# Fitting a minibinder to a ToxN/AbiQ toxin

The surface of this type III toxin-antitoxin system ToxN/AbiQ family toxin, from Lachnospiraceae, poses a problem of mixed chemistry. Aromatic and aliphatic side chains lie among arginines, lysines and exposed backbone, so a binder has to cover greasy patches without stranding the polar groups beside them.

Target sequence: MENESPILYYVDKEYLKYLHKEDYRVSVKFNNRPFAGIVTLVGDRKYIIPLTSQTTEERKNAGKNKRSSLITTFVTETSGKEISNLLYNNMIPVNEQIITALEIDPETDTYESNEIRYLRKNWETIKKKAEKIFNQRYDIESHNFNFLKKTCCDFKKLEKALDQFEIRQEEK

Starting minibinder, a helical protein of 77 residues: MTRAEMEDLDAILAFAAGFLGKDHAQERLRHVFAGVDTSGHPEVAREQARVVGARDEEEFYRAVRDYRRLLRRLARQ

The predicted pose of the binder on its target:
Amino acid sequence: MENESPILYYVDKEYLKYLHKEDYRVSVKFNNRPFAGIVTLVGDRKYIIPLTSQTTEERKNAGKNKRSSLITTFVTETSGKEISNLLYNNMIPVNEQIITALEIDPETDTYESNEIRYLRKNWETIKKKAEKIFNQRYDIESHNFNFLKKTCCDFKKLEKALDQFEIRQEEK
Amino acid sequence: MTRAEMEDLDAILAFAAGFLGKDHAQERLRHVFAGVDTSGHPEVAREQARVVGARDEEEFYRAVRDYRRLLRRLARQ
Repeated sequence: MENESPILYYVDKEYLKYLHKEDYRVSVKFNNRPFAGIVTLVGDRKYIIPLTSQTTEERKNAGKNKRSSLITTFVTETSGKEISNLLYNNMIPVNEQIITALEIDPETDTYESNEIRYLRKNWETIKKKAEKIFNQRYDIESHNFNFLKKTCCDFKKLEKALDQFEIRQEEK
Repeated sequence: MTRAEMEDLDAILAFAAGFLGKDHAQERLRHVFAGVDTSGHPEVAREQARVVGARDEEEFYRAVRDYRRLLRRLARQ
């Protein structure tokens, strides 16, 4: 019987730089944390949804706005303490050659273990929200269209960019 | 600027400041600010310049906070 636990992945830095040239909204890194996250299907494409942390009270206060919940999910440990955020607006399409699984030692990697516990428990909700954000990003009838257009990556443009990147990988 | 545009900017500033590193936040905000018509609002243009011109994180968060306060004040008029 296969183990279906969610896994954290890193993304190839050259791919991130390539996508950033296509869309300035693509993050190459998140301050003190490399681009890392969980992979799920959005439509028929694999997407990685990155995790980042608000590490200071200054950042937590700066980020307060009613619409943050449209584009993020707070990841909490068992105590209820917020330890990181999923950034759906920064999700990007990937393939298996671009991502590398993180090796997590449950004895020493308590932070990542807490993140994985939350992600496993909330997996279906996270998948549905990623799909919703993708759809609303392009839905001109949506109340939040202007906000999402300005803050979300251009997912469809990045899918085309991935197709071109795959051609380069095959030629090497 | 309309009330809806001011509310959108407030939310975008919050996301950039709260979740991105300073340099990436400033790069994103430069693109966003380029689409803002500041005609008749020299105070808006001044606050935007302070945000993208901030040289360290403390200055950046302060500039963002100040600009967001201005946007909320203008939206109430």

All structures here are predicted, and each effect comes from comparing computed interfaces, with nothing measured. Every trial alters the binder and is judged against the baseline, the best design so far.

## Trial 1: D8L

D8L is strongly disfavored by the calculation. In the binder's first helix, D8 forms a salt bridge with target R67, whereas the leucine variant has no reliable docked position. Leucine cannot pair with arginine, so the missing charge is a likely cause.

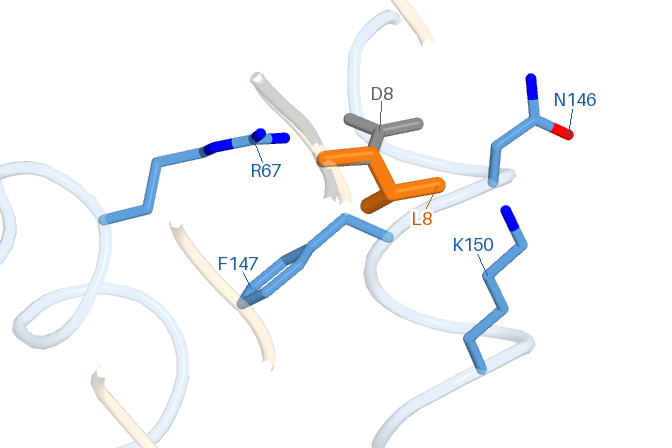
D8L laid onto the earlier pose, with the old side chain gray, the new one orange and target R67, N146, F147 and K150 blue. Each close-up shows one of several predicted models, with close polar atoms joined by dashes; the description keeps to bonds found in a majority of the models.

## Trial 2: A11P and E27Q

Together, A11P and E27Q are predicted to be very damaging. Binder A11 rests against target R67 and F147, and E27, in the second helix, hydrogen bonds to target H20. The variant cannot be placed with confidence. Proline's tendency to break helices makes it a suspect, but this trial cannot separate the changes.

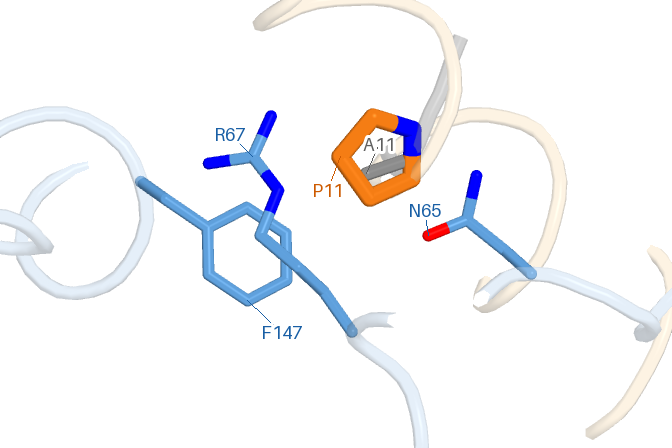
A11P laid onto the earlier pose, near target N65, R67 and F147.

## Trial 3: G35E

The calculation favors G35E, which enters the baseline. Neither residue makes a lasting target contact from this spot in the second helix. Elsewhere, binder F15 gains target T72, while binder L20 leaves target F30. The contacts offer no clear explanation, though glutamate generally supports a helix better than glycine.

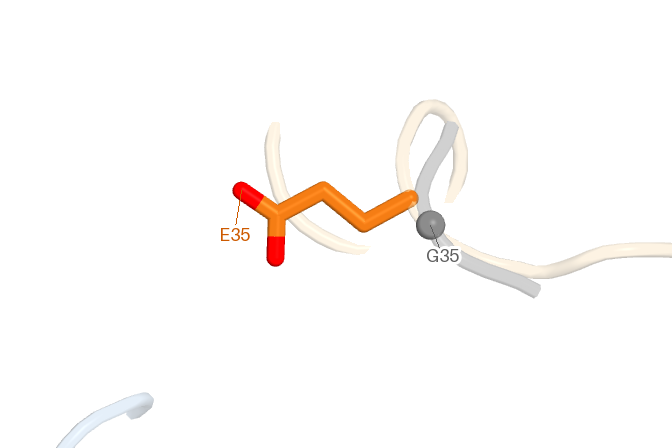
G35E, with no target residue close enough to draw.

## Trial 4: F15W

F15W is predicted to be damaging. From the first helix, F15 nestles against target I71, T72, L87 and N89. Tryptophan keeps I71 and N89 but exchanges the others for T151, and hydrogen bonds to target R67 and H20 disappear elsewhere. The larger ring may be unable to sit as phenylalanine does.

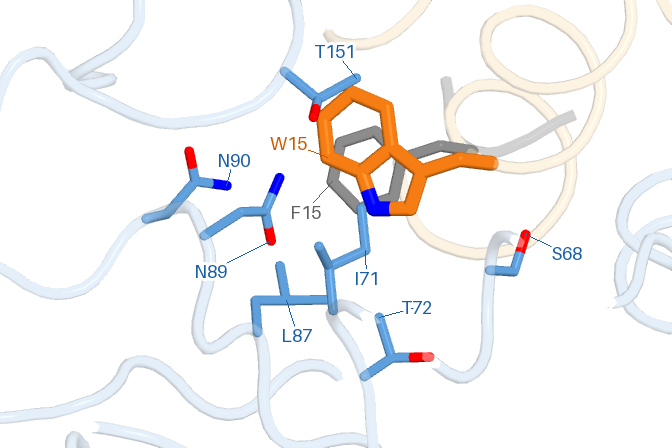
F15W among target residues including I71, T72, L87, N89 and T151.

## Trial 5: G18Q

G18Q is predicted to be tolerated, with no real gain, so the baseline keeps glycine. Late in the first helix, G18 only grazes target Q54, R59, A62 and G63. Glutamine lies against target T55, K60 and G63 and makes a backbone hydrogen bond to T55. There seems to be room here, although filling it brings no evident benefit.

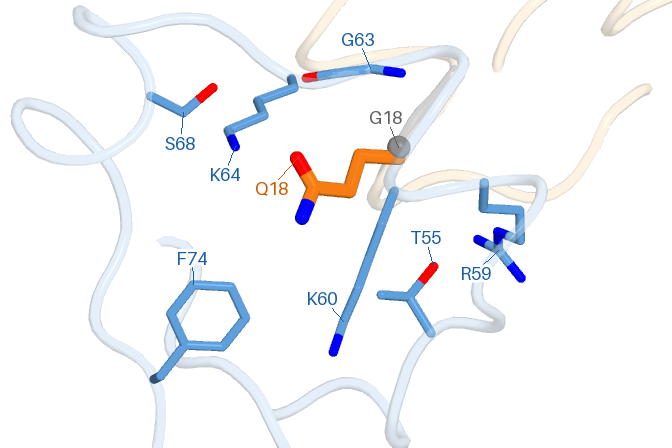
G18Q near target residues including T55, K60 and G63.

## Trial 6: E27K

The calculation disfavors E27K. Like glutamate, lysine hydrogen bonds to target H20, and it also leans against that residue. Binder F15 loses target T72, while binder L20 regains target F30. The local contacts do not explain the decline, but a positive charge may suit this position less well.

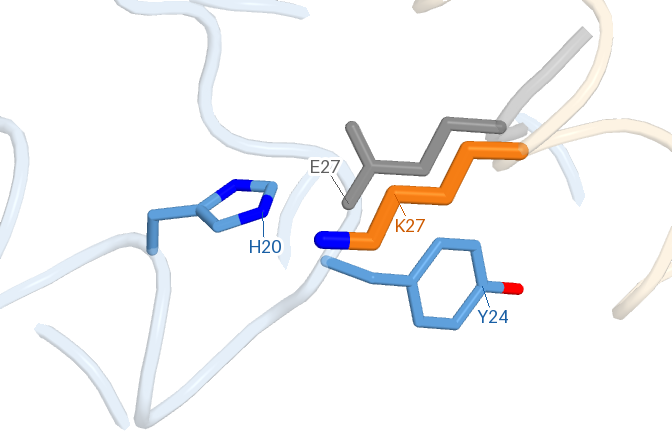
E27K beside target H20 and Y24.

## Trial 7: E7K

E7K is predicted to be tolerated, making little difference, and is not carried forward. This first-helix residue hydrogen bonds to target R67 through its backbone, before and after the change. Any side chain leaves that backbone group available, which probably explains why reversing the charge matters so little.

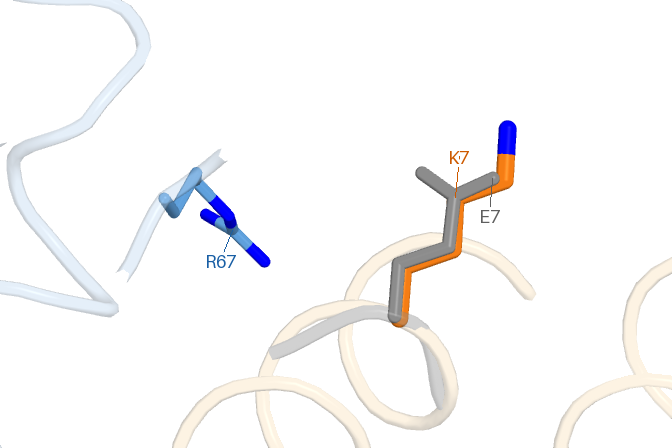
E7K next to target R67.

## Trial 8: L20Q

L20Q is predicted to be advantageous and joins G35E in the baseline. In the loop after the first helix, both residues make a backbone hydrogen bond to target R59. The differences lie nearby: binder A17 now bonds to R59 through its backbone and touches target A62, while binder F15 trades target L87 for S68. A polar loop residue may help the end of the helix settle.

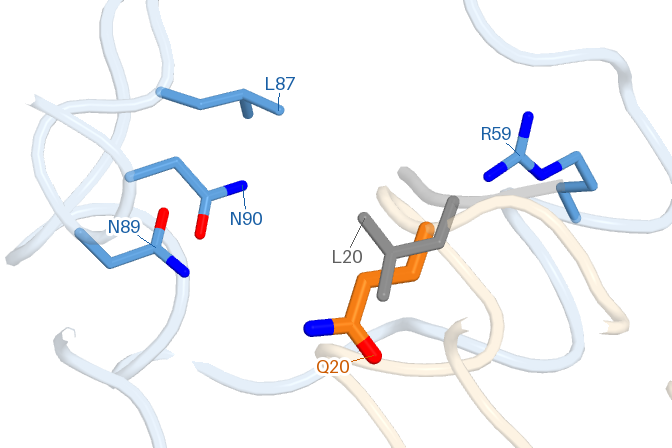
L20Q with target R59, L87, N89 and N90.

## Trial 9: F15M and R28F

The calculation strongly disfavors F15M combined with R28F. Methionine retains target I71 and reaches T151, but gives up S68, T72 and N89. In the binder's second helix, R28 lies along target Y24 and R25 and hydrogen bonds to N90 and the backbone of R25 and T151. Phenylalanine preserves only the packing. Either change, or both, could be responsible.

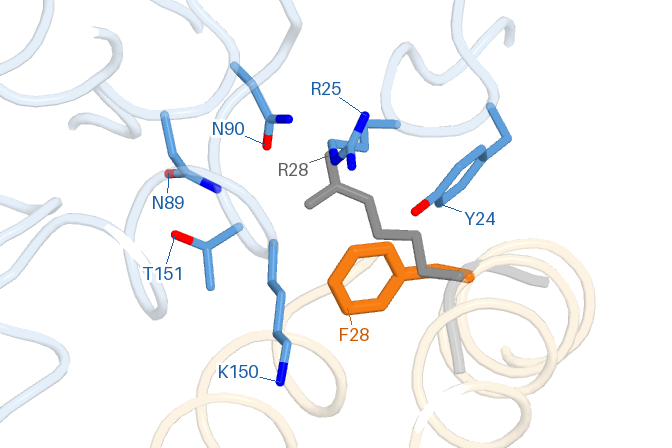
R28F near target Y24, R25, N90 and T151.

## Trial 10: A11K

A11K is predicted to be severely damaging. Alanine fits against target R67 and F147, but with lysine no dependable pose emerges. A long, positive side chain probably crowds this spot and repels R67. Alongside the proline variant, this suggests a need for something small and helix-friendly.

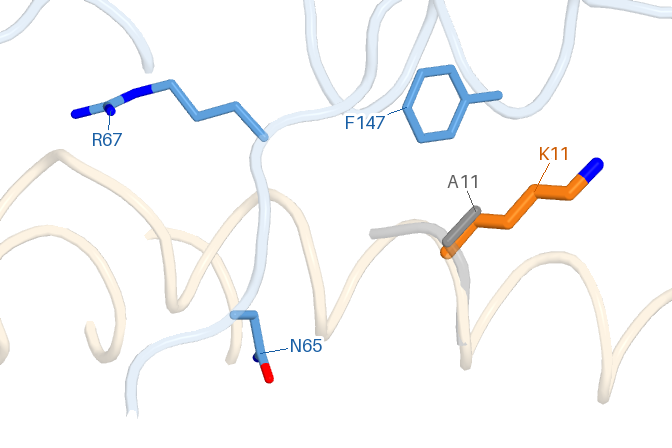
A11K with target N65, R67 and F147.

## Trial 11: R28E

R28E is disfavored by the calculation. Glutamate still lies against target Y24 and R25 but loses arginine's hydrogen bonds, and a new salt bridge between binder D23 and target K29 does not compensate. An acid may be poorly suited to surroundings that accepted hydrogen bonds from arginine.

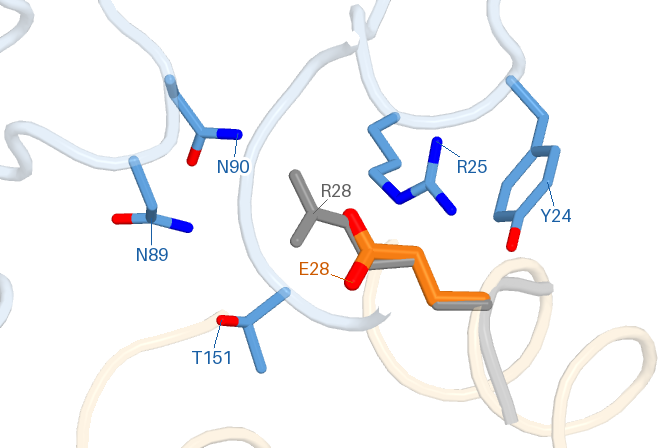
R28E near target Y24, R25, N90 and T151.

## Trial 12: H24D

With H24D the outcome is essentially level: it is predicted to be tolerated, and the baseline keeps histidine. From the second helix, H24 hydrogen bonds to the backbone of target Y24 and touches R25 and S27. Aspartate bonds to S27 instead, while binder D23 pairs with target K29. One polar arrangement apparently substitutes for another.

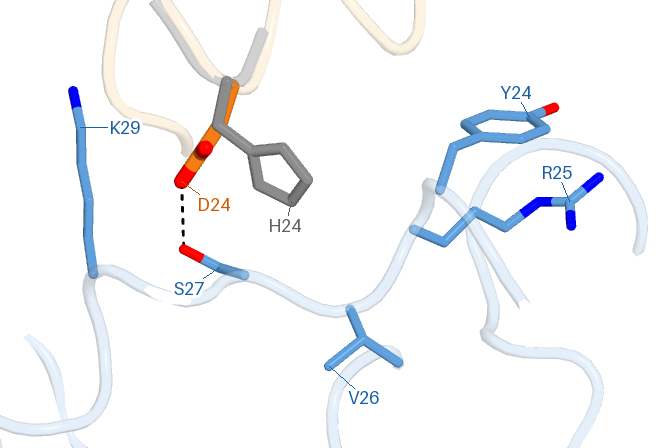
H24D beside target residues including Y24, R25, S27 and K29.

## Trial 13: A17D and Y61E

A17D with Y61E is heavily disfavored by the calculation. Aspartate replaces alanine's backbone bond to target R59 and contact with A62 with a salt bridge to R59. In the binder's fourth helix, Y61 lies against target E58 and R59 and hydrogen bonds to the latter, whereas glutamate holds no stable contact. The binder shifts, and its first helix loses links to target G63, N65 and R67. The blame cannot be divided, but the new salt bridge does not rescue the pair.

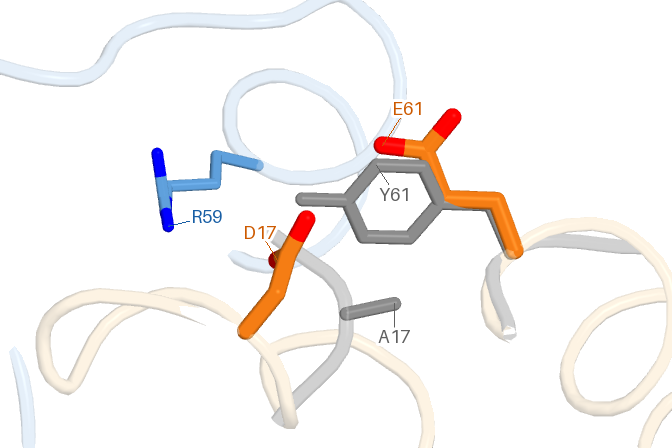
A17D and Y61E near target R59, with the old binder laid onto the new pose.

## Trial 14: F19M

F19M is predicted to be highly damaging. At the end of the first helix, F19 fits among target S68, T72, F74, N85 and L87. Methionine makes no persistent contact, and neighboring binder residues lose backbone bonds to target R59 and T55. Hydrophobicity alone seems insufficient, and the patch probably needs a broad, rigid ring.

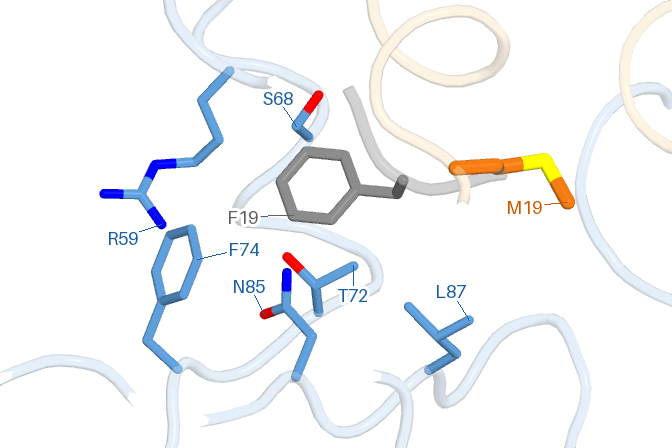
F19M among target R59, S68, T72, F74, N85 and L87.

## Trial 15: G18Q and R28V

The calculation favors G18Q with R28V, and both enter the baseline. Glutamine exchanges glycine's backbone bond to target T55 for packing against T55, K60 and G63. Valine keeps only target Y24 from arginine's contacts. Meanwhile, binder F19 reaches T55 and binder E27 settles against Y24.

G18Q alone was neutral on an earlier baseline, and R28V is never tested alone, so neither can claim the gain. Arginine's hydrogen bonds are evidently dispensable in this setting, which hints that R28E suffered from the acid it introduced.

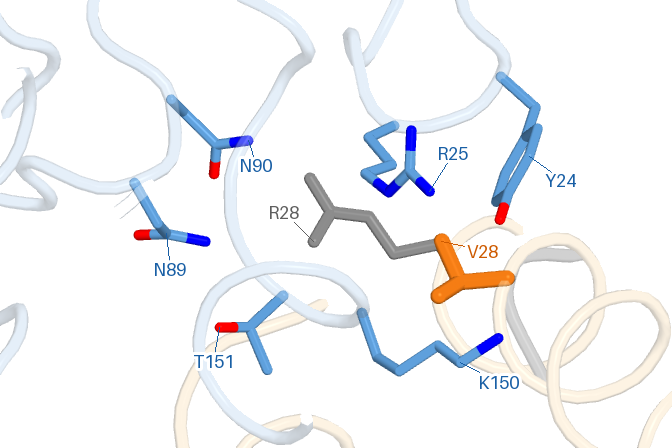
R28V near target Y24, R25, N90 and T151.

## The resulting design

The best design carries G18Q, L20Q, R28V and G35E. It is strongly favored over the start by the calculation, and its interface is modelled with confidence. Binder E35, initially without a partner, now forms a salt bridge with target K150.

Final sequence: MTRAEMEDLDAILAFAAQFQGKDHAQEVLRHVFAEVDTSGHPEVAREQARVVGARDEEEFYRAVRDYRRLLRRLARQ

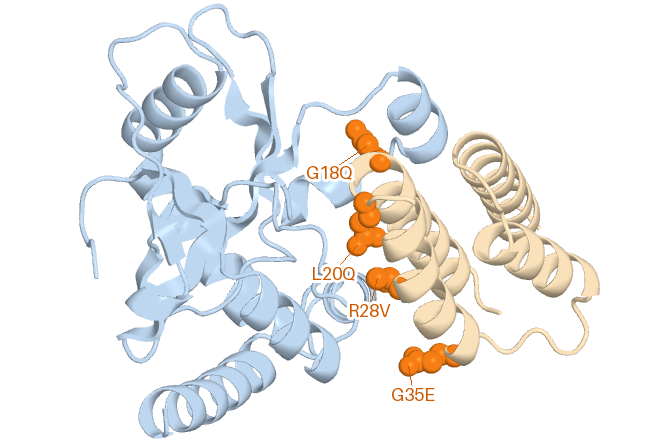
The final complex, with the target pale blue, the binder pale orange and side chains that differ from the start as orange spheres.

## What this target wants

The predictions favor an interface carried by the binder's first helix: an acid at position 8 for target R67, a small residue at 11 against R67 and F147, and phenylalanines at 15 and 19 for the patch around target I71, T72 and L87. Binder positions 7 and 24 appear more forgiving.

Around that core, they favor glutamine at binder position 20, glutamate at 27 and 35, and glutamine at 18 paired with valine at 28. Keeping A17 and Y61 near target R59 and A62 is prudent, though they were only changed together.

The calculations argue against leucine at 8, lysine at 11 or 27, tryptophan at 15, methionine at 19 and glutamate at 28. Matching shape and local charge appears to matter more than simply adding contacts.